# Designing a minibinder against arsenate reductase

A cysteine set in a loop marks this site on arsenate reductase from Pseudomonadota, where it has arginines, lysines, serines and threonines for company. The binder is a 69-residue miniprotein that faces the site with its second and third helices. All structures here are modeled, so read every effect on binding as a prediction, not a measurement.

Target sequence: MPPSSSSRSTKKPAREPRSTNCCGRPEVSELTVYGIKSCDTCRKALKWLEAHERAYRWHDLRADGVEIEQLQRWLAAVGAQALINRRSTTWRALSEAERLRAGDPEQAAGLLQANPTLIKRPVFESEGRVQVGFDATVRESL

Starting binder: GVYEELVWRLARRIAELDEDGRQFYSELRDEYERARERGASEEEIERMFRRFYRMAQEYEREWYRENYQ

The two are predicted to dock like this:
Amino acid sequence: MPPSSSSRSTKKPAREPRSTNCCGRPEVSELTVYGIKSCDTCRKALKWLEAHERAYRWHDLRADGVEIEQLQRWLAAVGAQALINRRSTTWRALSEAERLRAGDPEQAAGLLQANPTLIKRPVFESEGRVQVGFDATVRESL
Amino acid sequence: GVYEELVWRLARRIAELDEDGRQFYSELRDEYERARERGASEEEIERMFRRFYRMAQEYEREWYRENYQ
């Protein structure tokens, strides 16, 4: 179970800050981690986040599904080459016609929605920023 | 069976090639475990391992083509 370690130290009841320096609560952007339960890299990422006390929400691409709009945003943010795992077992099971859809900007999101194991994972999303995989560069930005 | 041992040996080798190879290995194990959970027959498991073997061979050939050609 992911920890709820976010701090809301700036809570004031019903009042907007108006008369002082705005000392809002520390900005802790909401982080969503998308992946698949059985993925070792995803498990490694979640353990790392928990060890660093970084709050996150988990979303299982297979169990919970994923919306076309989200996939289109991810494709636009990182590109098809970064998002689609063309070496996966799922890719190898696709027909030629299905593989061609991956290269068509209008059809790629639908292909991924129908075949979520094509998606490189984990995918991290926070305030519109999208990152894929779990290497040192990704870790530095979390 | 004989294919099972060959498949796992090849898949572990693939997992050492790169991150996609680690994911490929994880996917094979996941599919196998799910098949066992649903009570797949010996015939289904055998067909699955033959398919796994073909995919793993293809993976390795593609990897070397892209990295050593």

Each variant makes one mutation in the best design so far, which at first is the starting binder.

## 1. Serine 26 to valine

Q: How does serine 26 to valine stack up against the best design so far on predicted binding?

A: Far behind it. Ser26, on the binder's second helix, only grazes target Ser38, Cys39 and Asp40, yet with valine the model finds no reliable binding arrangement. This spot may need a small polar side chain, and valine is branched and has no hydroxyl.

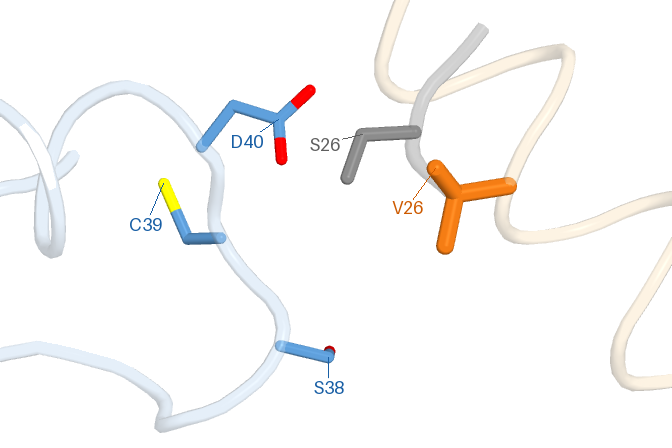
Serine 26 to valine beside Ser38, Cys39 and Asp40, with the old side chain gray, the new one orange and target residues blue. Each close-up shows one of several predicted models, with close polar atoms joined by dashes; the text counts only contacts that most of the models share.

## 2. Glutamate 58 to phenylalanine

Q: Does glutamate 58 to phenylalanine leave the binder's predicted affinity intact?

A: No, it drops sharply. Glu58, on the third helix, forms a salt bridge with target Arg92, and the phenylalanine variant cannot be placed with confidence. An aromatic ring can stack against arginine, but here it apparently cannot replace a negative charge.

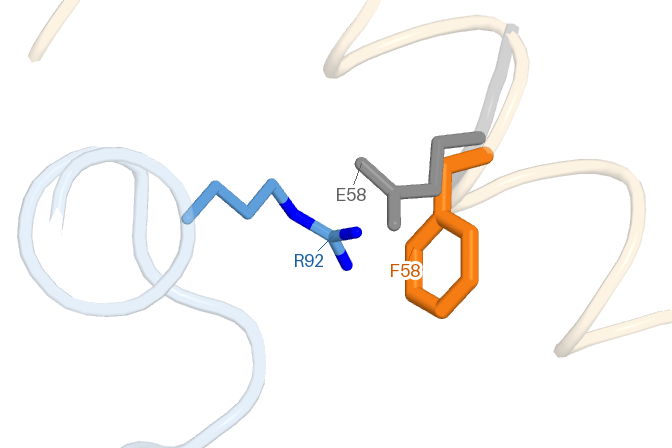
Glutamate 58 to phenylalanine near target Arg92, laid onto the earlier design's pose.

## 3. Glutamate 62 to leucine

Q: Is glutamate 62 to leucine a gain or a loss for predicted binding?

A: Seemingly a large loss. The binder's Glu62 lies one helical turn beyond Glu58 and also pairs with target Arg92. Leucine offers neither charge nor hydrogen bonds, which may be why no dependable complex emerges.

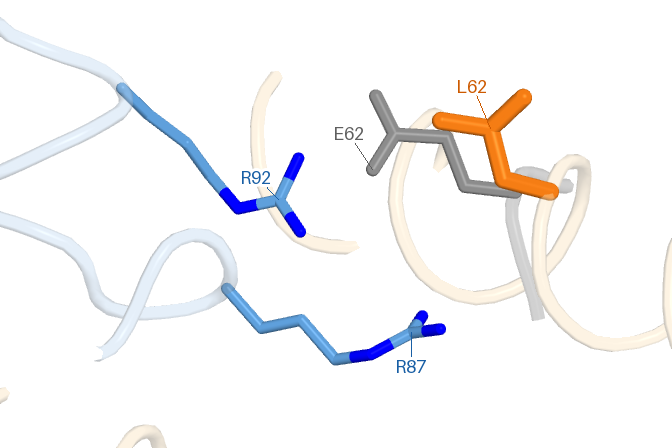
Glutamate 62 to leucine near target Arg87 and Arg92, laid onto the earlier design's pose.

## 4. Glutamate 27 to leucine

Q: Is modeled binding worse or better with glutamate 27 to leucine?

A: Worse. Glu27, on the second helix, rests against target Ser88 and Thr89, hydrogen-bonds to the side chain and backbone of Thr89, and forms a salt bridge with target Arg121. With leucine the binder's placement becomes uncertain, suggesting that bulk alone does not satisfy these polar neighbors.

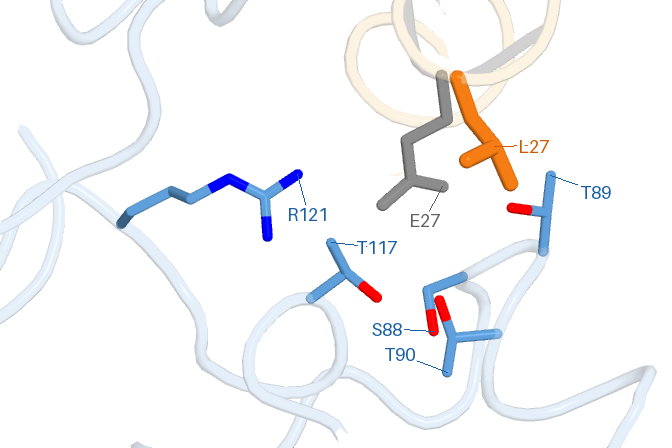
Glutamate 27 to leucine near target Ser88, Thr89 and Arg121, laid onto the earlier design's pose.

## 5. Glutamine 23 to asparagine

Q: Should glutamine 23 to asparagine be considered a downgrade from the best design so far?

A: Yes, a predicted downgrade. Gln23, on the second helix, lies against target Arg121. The shorter asparagine instead hydrogen-bonds to target Thr41 and to the backbone of Asp40 and Thr41. Salt bridges also appear from binder Asp18 and Asp20 to target Arg87, and from binder Arg22 to target Asp40. Losing the Arg121 contact may outweigh these additions.

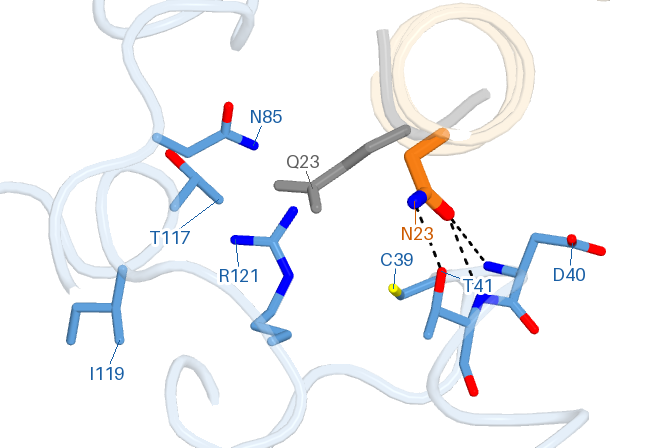
Glutamine 23 to asparagine, with target Asp40, Thr41 and Arg121.

## 6. Glutamate 27 to arginine

Q: How does glutamate 27 to arginine compare with the best design so far?

A: It is predicted to fall far behind. The mutation replaces the acidic partner of target Arg121 with a long, positive side chain, and the model settles on no trustworthy pose. Repulsion is a likely cause, perhaps with crowding near target Thr89.

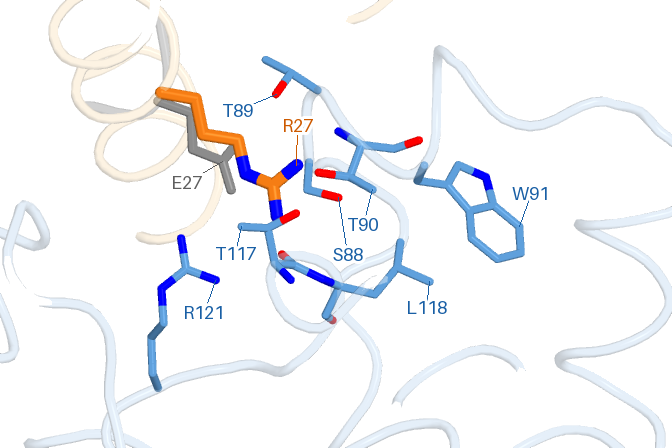
Glutamate 27 to arginine near target Thr89 and Arg121, laid onto the earlier design's pose.

## 7. Arginine 22 to glutamate

Q: Does arginine 22 to glutamate leave the computed affinity unchanged?

A: No, it rises greatly. Arg22, on the second helix, has no steady partner, whereas glutamate hydrogen-bonds to target Thr41 and forms a salt bridge with target Lys44. Binder Glu19 trades its Thr41 hydrogen bond for one to the backbone of target Phe134 and touches Gly133, while binder Asp20 pairs with target Lys120. The charge reversal seems to suit this basic surface. Glu22 is carried forward.

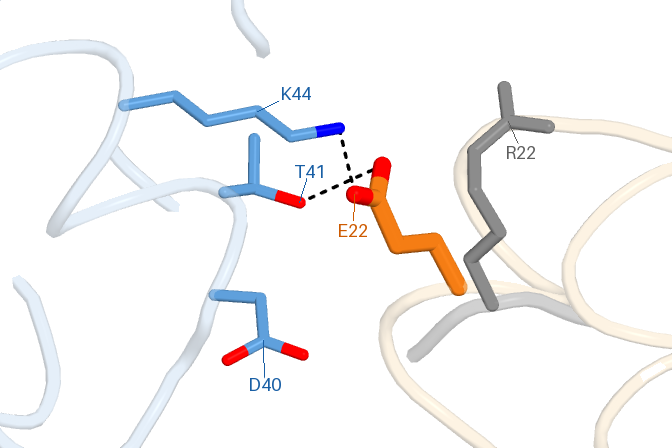
Arginine 22 to glutamate, with target Asp40, Thr41 and Lys44.

## 8. Tyrosine 59 to aspartate

Q: Would you call tyrosine 59 to aspartate a gain or a loss?

A: A large predicted loss. Tyr59, on the third helix, lies against target Arg87 and Arg92. Aspartate forms salt bridges with both but keeps snug contact only with Arg87. Binder Glu66 loses its bridge to Arg87, and Phe52 replaces Leu28 against target Thr89. The arginines probably benefit more from a broad ring here than from another charge.

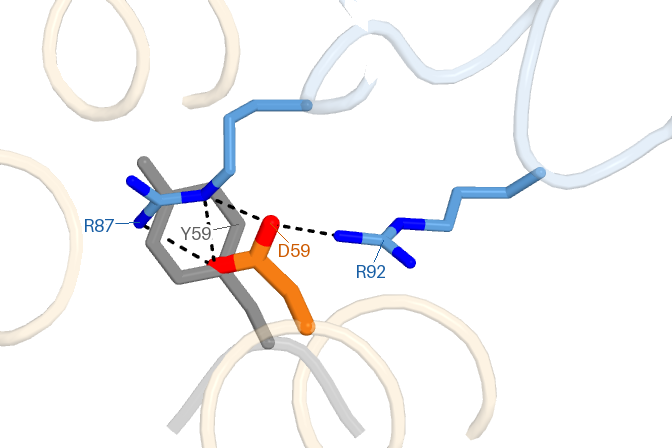
Tyrosine 59 to aspartate, with target Arg87 and Arg92.

## 9. Methionine 55 to leucine

Q: Does methionine 55 to leucine make predicted binding worse or better?

A: Much worse. Met55, on the third helix, nestles against target Thr89 and Arg92. Leucine touches both as well, though binder Leu28 loses contact with Thr89. Leucine's shorter reach may disturb the fit, but the contacts do not fully explain so large an effect.

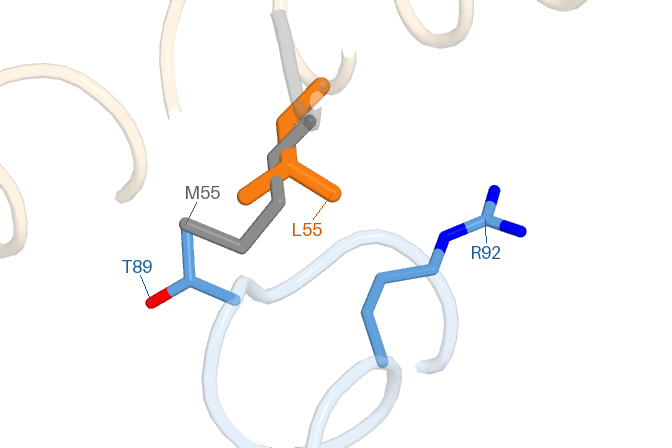
Methionine 55 to leucine, with target Thr89 and Arg92.

## 10. Glutamate 27 to valine

Q: Is glutamate 27 to valine a step down from the best design so far?

A: Yes, a steep one in the predictions. Valine cannot reproduce the hydrogen bonds to target Thr89 or the salt bridge with Arg121, and no credible docked structure results. Like leucine and arginine, it removes the negative charge, which is plausibly their shared problem.

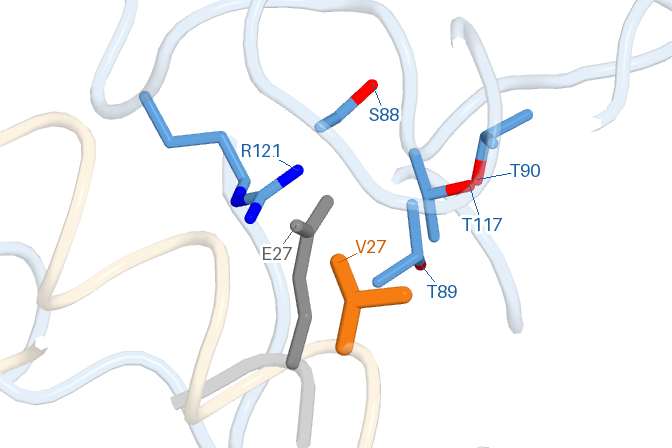
Glutamate 27 to valine, with target Ser88, Thr89 and Arg121.

## 11. Glutamate 62 to glutamine

Q: Where does glutamate 62 to glutamine stand against the best design so far on modeled binding?

A: Far behind it. Glutamine keeps the shape but reduces the salt bridge with target Arg92 to a hydrogen bond. It also touches target Arg87, which gains a bridge to binder Asp20, while binder Glu58 loses its bridge to Arg92. Together with the leucine variant, this suggests that the charge itself matters.

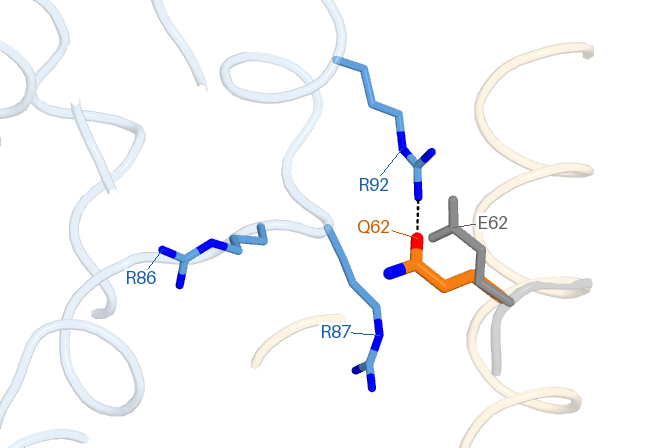
Glutamate 62 to glutamine, with target Arg87 and Arg92.

## 12. Aspartate 20 to glutamine

Q: Does predicted affinity survive aspartate 20 to glutamine?

A: No, it falls steeply. Asp20, on the second helix, sits against target Arg87 and forms a salt bridge with Lys120. The glutamine variant has no well-defined position on the target, probably because a neutral amide complements these positive residues poorly.

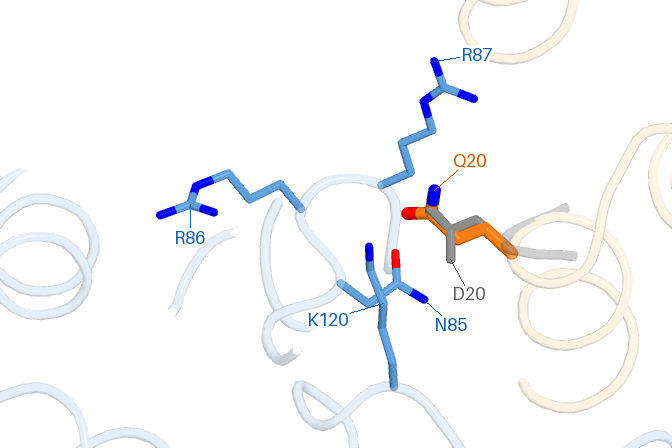
Aspartate 20 to glutamine, with target Arg87 and Lys120.

## 13. Glutamate 27 to aspartate

Q: Does glutamate 27 to aspartate count as a gain or a loss for computed binding?

A: Seemingly a gain. Aspartate, one carbon shorter, keeps the salt bridge with target Arg121 while giving up the contacts with Ser88 and Thr89, hydrogen bonds included. The charge therefore looks like the essential feature, though the contacts do not show why shorter is better. Asp27 joins Glu22 in the best design so far.

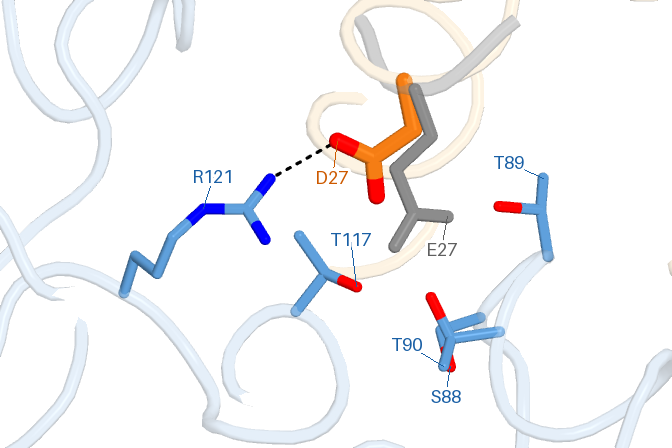
Glutamate 27 to aspartate, with target Ser88, Thr89 and Arg121.

## 14. Leucine 28 to isoleucine

Q: Is binding expected to be worse or better with leucine 28 to isoleucine?

A: Better. Both side chains reach from the second helix to target Thr89. With isoleucine, binder Phe24 also meets target Ser88, and binder Met55 meets target Ala93. Moving the branch point may let these nonpolar side chains settle more closely around the threonine. Ile28 is carried forward.

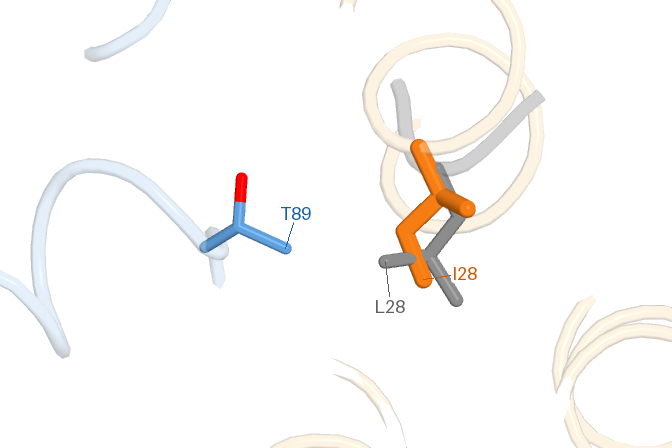
Leucine 28 to isoleucine, with target Thr89.

## 15. Tyrosine 59 to leucine

Q: Should we regard tyrosine 59 to leucine as a downgrade?

A: Yes, a large predicted downgrade. Tyr59 now hydrogen-bonds to target Arg87, including its backbone, besides lying against Arg87 and Arg92. Leucine retains only the nonpolar contact with Arg87. Binder Asp18 and Asp20 gain contacts with target Arg87 and Asn85 respectively, but Glu19 and Glu22 sit less closely against target Thr41. As with aspartate, the missing ring and hydroxyl seem hard to replace.

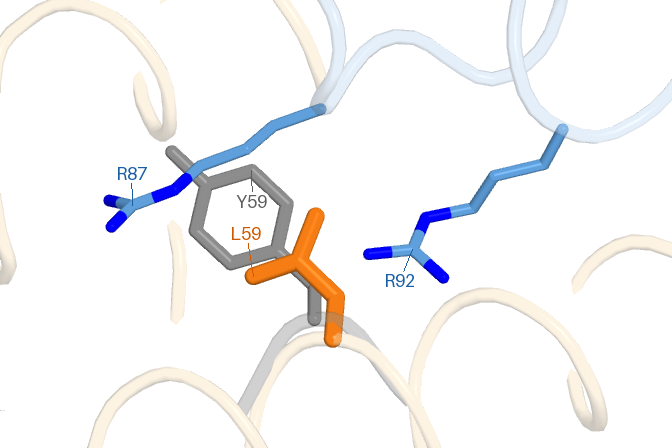
Tyrosine 59 to leucine, with target Arg87 and Arg92.

## 16. Aspartate 20 to glutamate

Q: How does aspartate 20 to glutamate measure up to the best design so far?

A: Roughly level in predicted binding. Glutamate keeps the contact with target Arg87 and the bridge to Lys120, and adds a bridge to Arg87 and contact with Asn85. Since glutamine is about as long and fares far worse, charge appears to matter more than length. Asp20 stays.

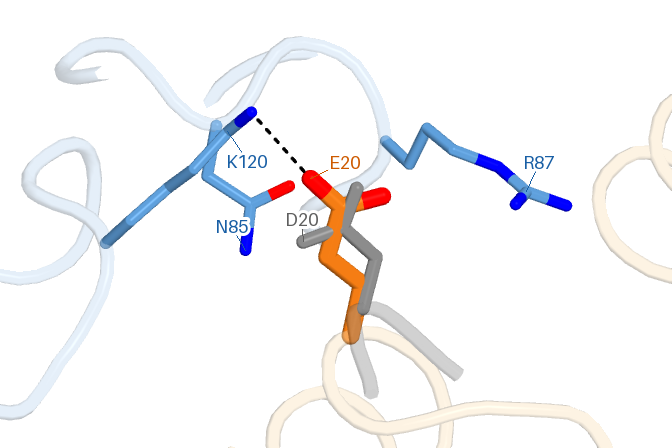
Aspartate 20 to glutamate, with target Asn85, Arg87 and Lys120.

## 17. Methionine 55 to tyrosine

Q: Does methionine 55 to tyrosine leave the modeled affinity intact?

A: Yes, essentially intact. Tyrosine still covers target Thr89 and Arg92, though not Ala93. Binder Asp20 gains contact with target Asn85, while binder Glu22, Phe24 and Ser26 ease away from target Asp40, Ser88 and Cys39 respectively. Tyrosine and methionine both reach farther than leucine, which may be what this position needs. Met55 stays.

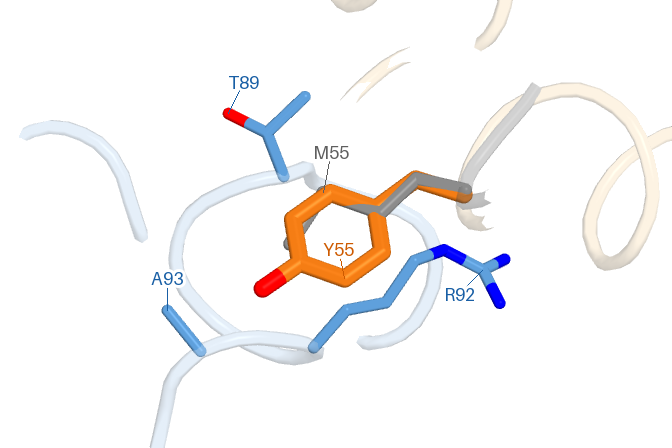
Methionine 55 to tyrosine, with target Thr89, Arg92 and Ala93.

## 18. Serine 26 to arginine

Q: Is serine 26 to arginine a gain or a loss for expected binding?

A: Seemingly a heavy loss. Ser26 now fits against target Cys39 and hydrogen-bonds to the side chain and backbone of Asp40. Arginine could in principle pair with that aspartate, but the model yields no convincing complex. As with valine, the space is probably too tight.

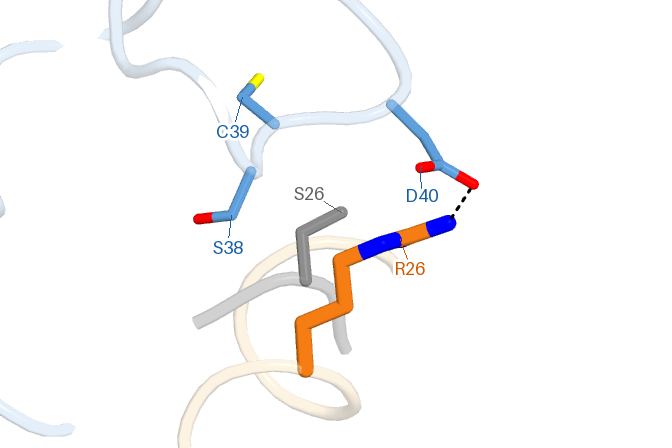
Serine 26 to arginine, with target Ser38, Cys39 and Asp40.

## 19. Arginine 34 to methionine

Q: Is predicted binding worse or better with arginine 34 to methionine?

A: Neither; it is about the same. Arg34, on the second helix, lies against the like-charged target Arg62, which methionine only brushes. Binder Phe52 gains contact with target Thr89, and binder Asp30 fits less closely against target Ser38. Any relief from repulsion may be offset by lost contact. Arg34 stays.

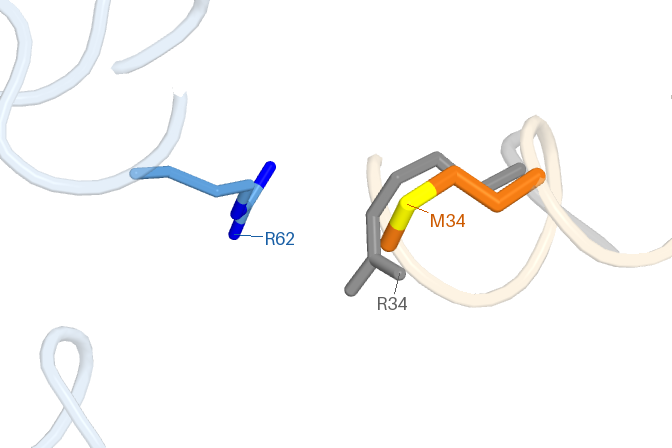
Arginine 34 to methionine, with target Arg62.

## The resulting design

The best design overall combines arginine 22 to glutamate, glutamate 27 to aspartate and leucine 28 to isoleucine. It is predicted to bind far better than the starting binder, and its interface is modeled with confidence.

Final binder: GVYEELVWRLARRIAELDEDGEQFYSDIRDEYERARERGASEEEIERMFRRFYRMAQEYEREWYRENYQ

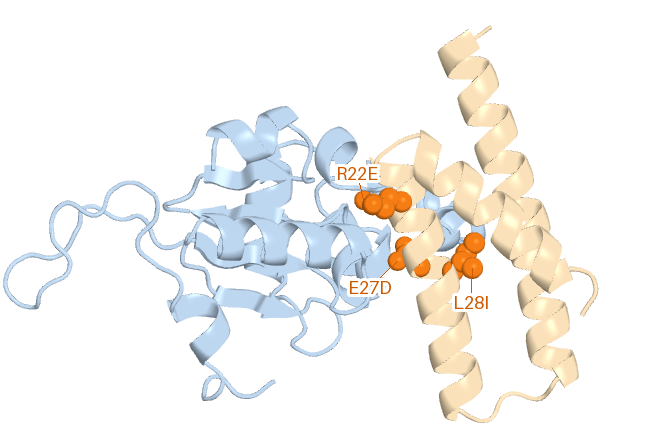
The final complex, with the target pale blue, the binder pale orange and the side chains that differ from the start as orange spheres.

## What this target wants

The predictions favor acids placed against the target's basic residues: glutamate at binder position 22 for Lys44, aspartate at 27 for Arg121, either acid at 20 for Lys120, and glutamates at 58 and 62 for Arg92.

Alongside these charges, they favor close fit. In the binder, that means tyrosine at 59 against target Arg87 and Arg92, isoleucine at 28 and methionine or tyrosine at 55 against target Thr89, glutamine at 23 against target Arg121, and a small serine at 26 beside target Cys39 and Asp40. Binder position 34 accepts arginine or methionine.

They disfavor neutralizing or reversing those acids, enlarging Ser26, and shortening Gln23, Met55 or Tyr59. Extra polar contacts alone do not ensure better predicted binding, as asparagine at 23 and aspartate at 59 show.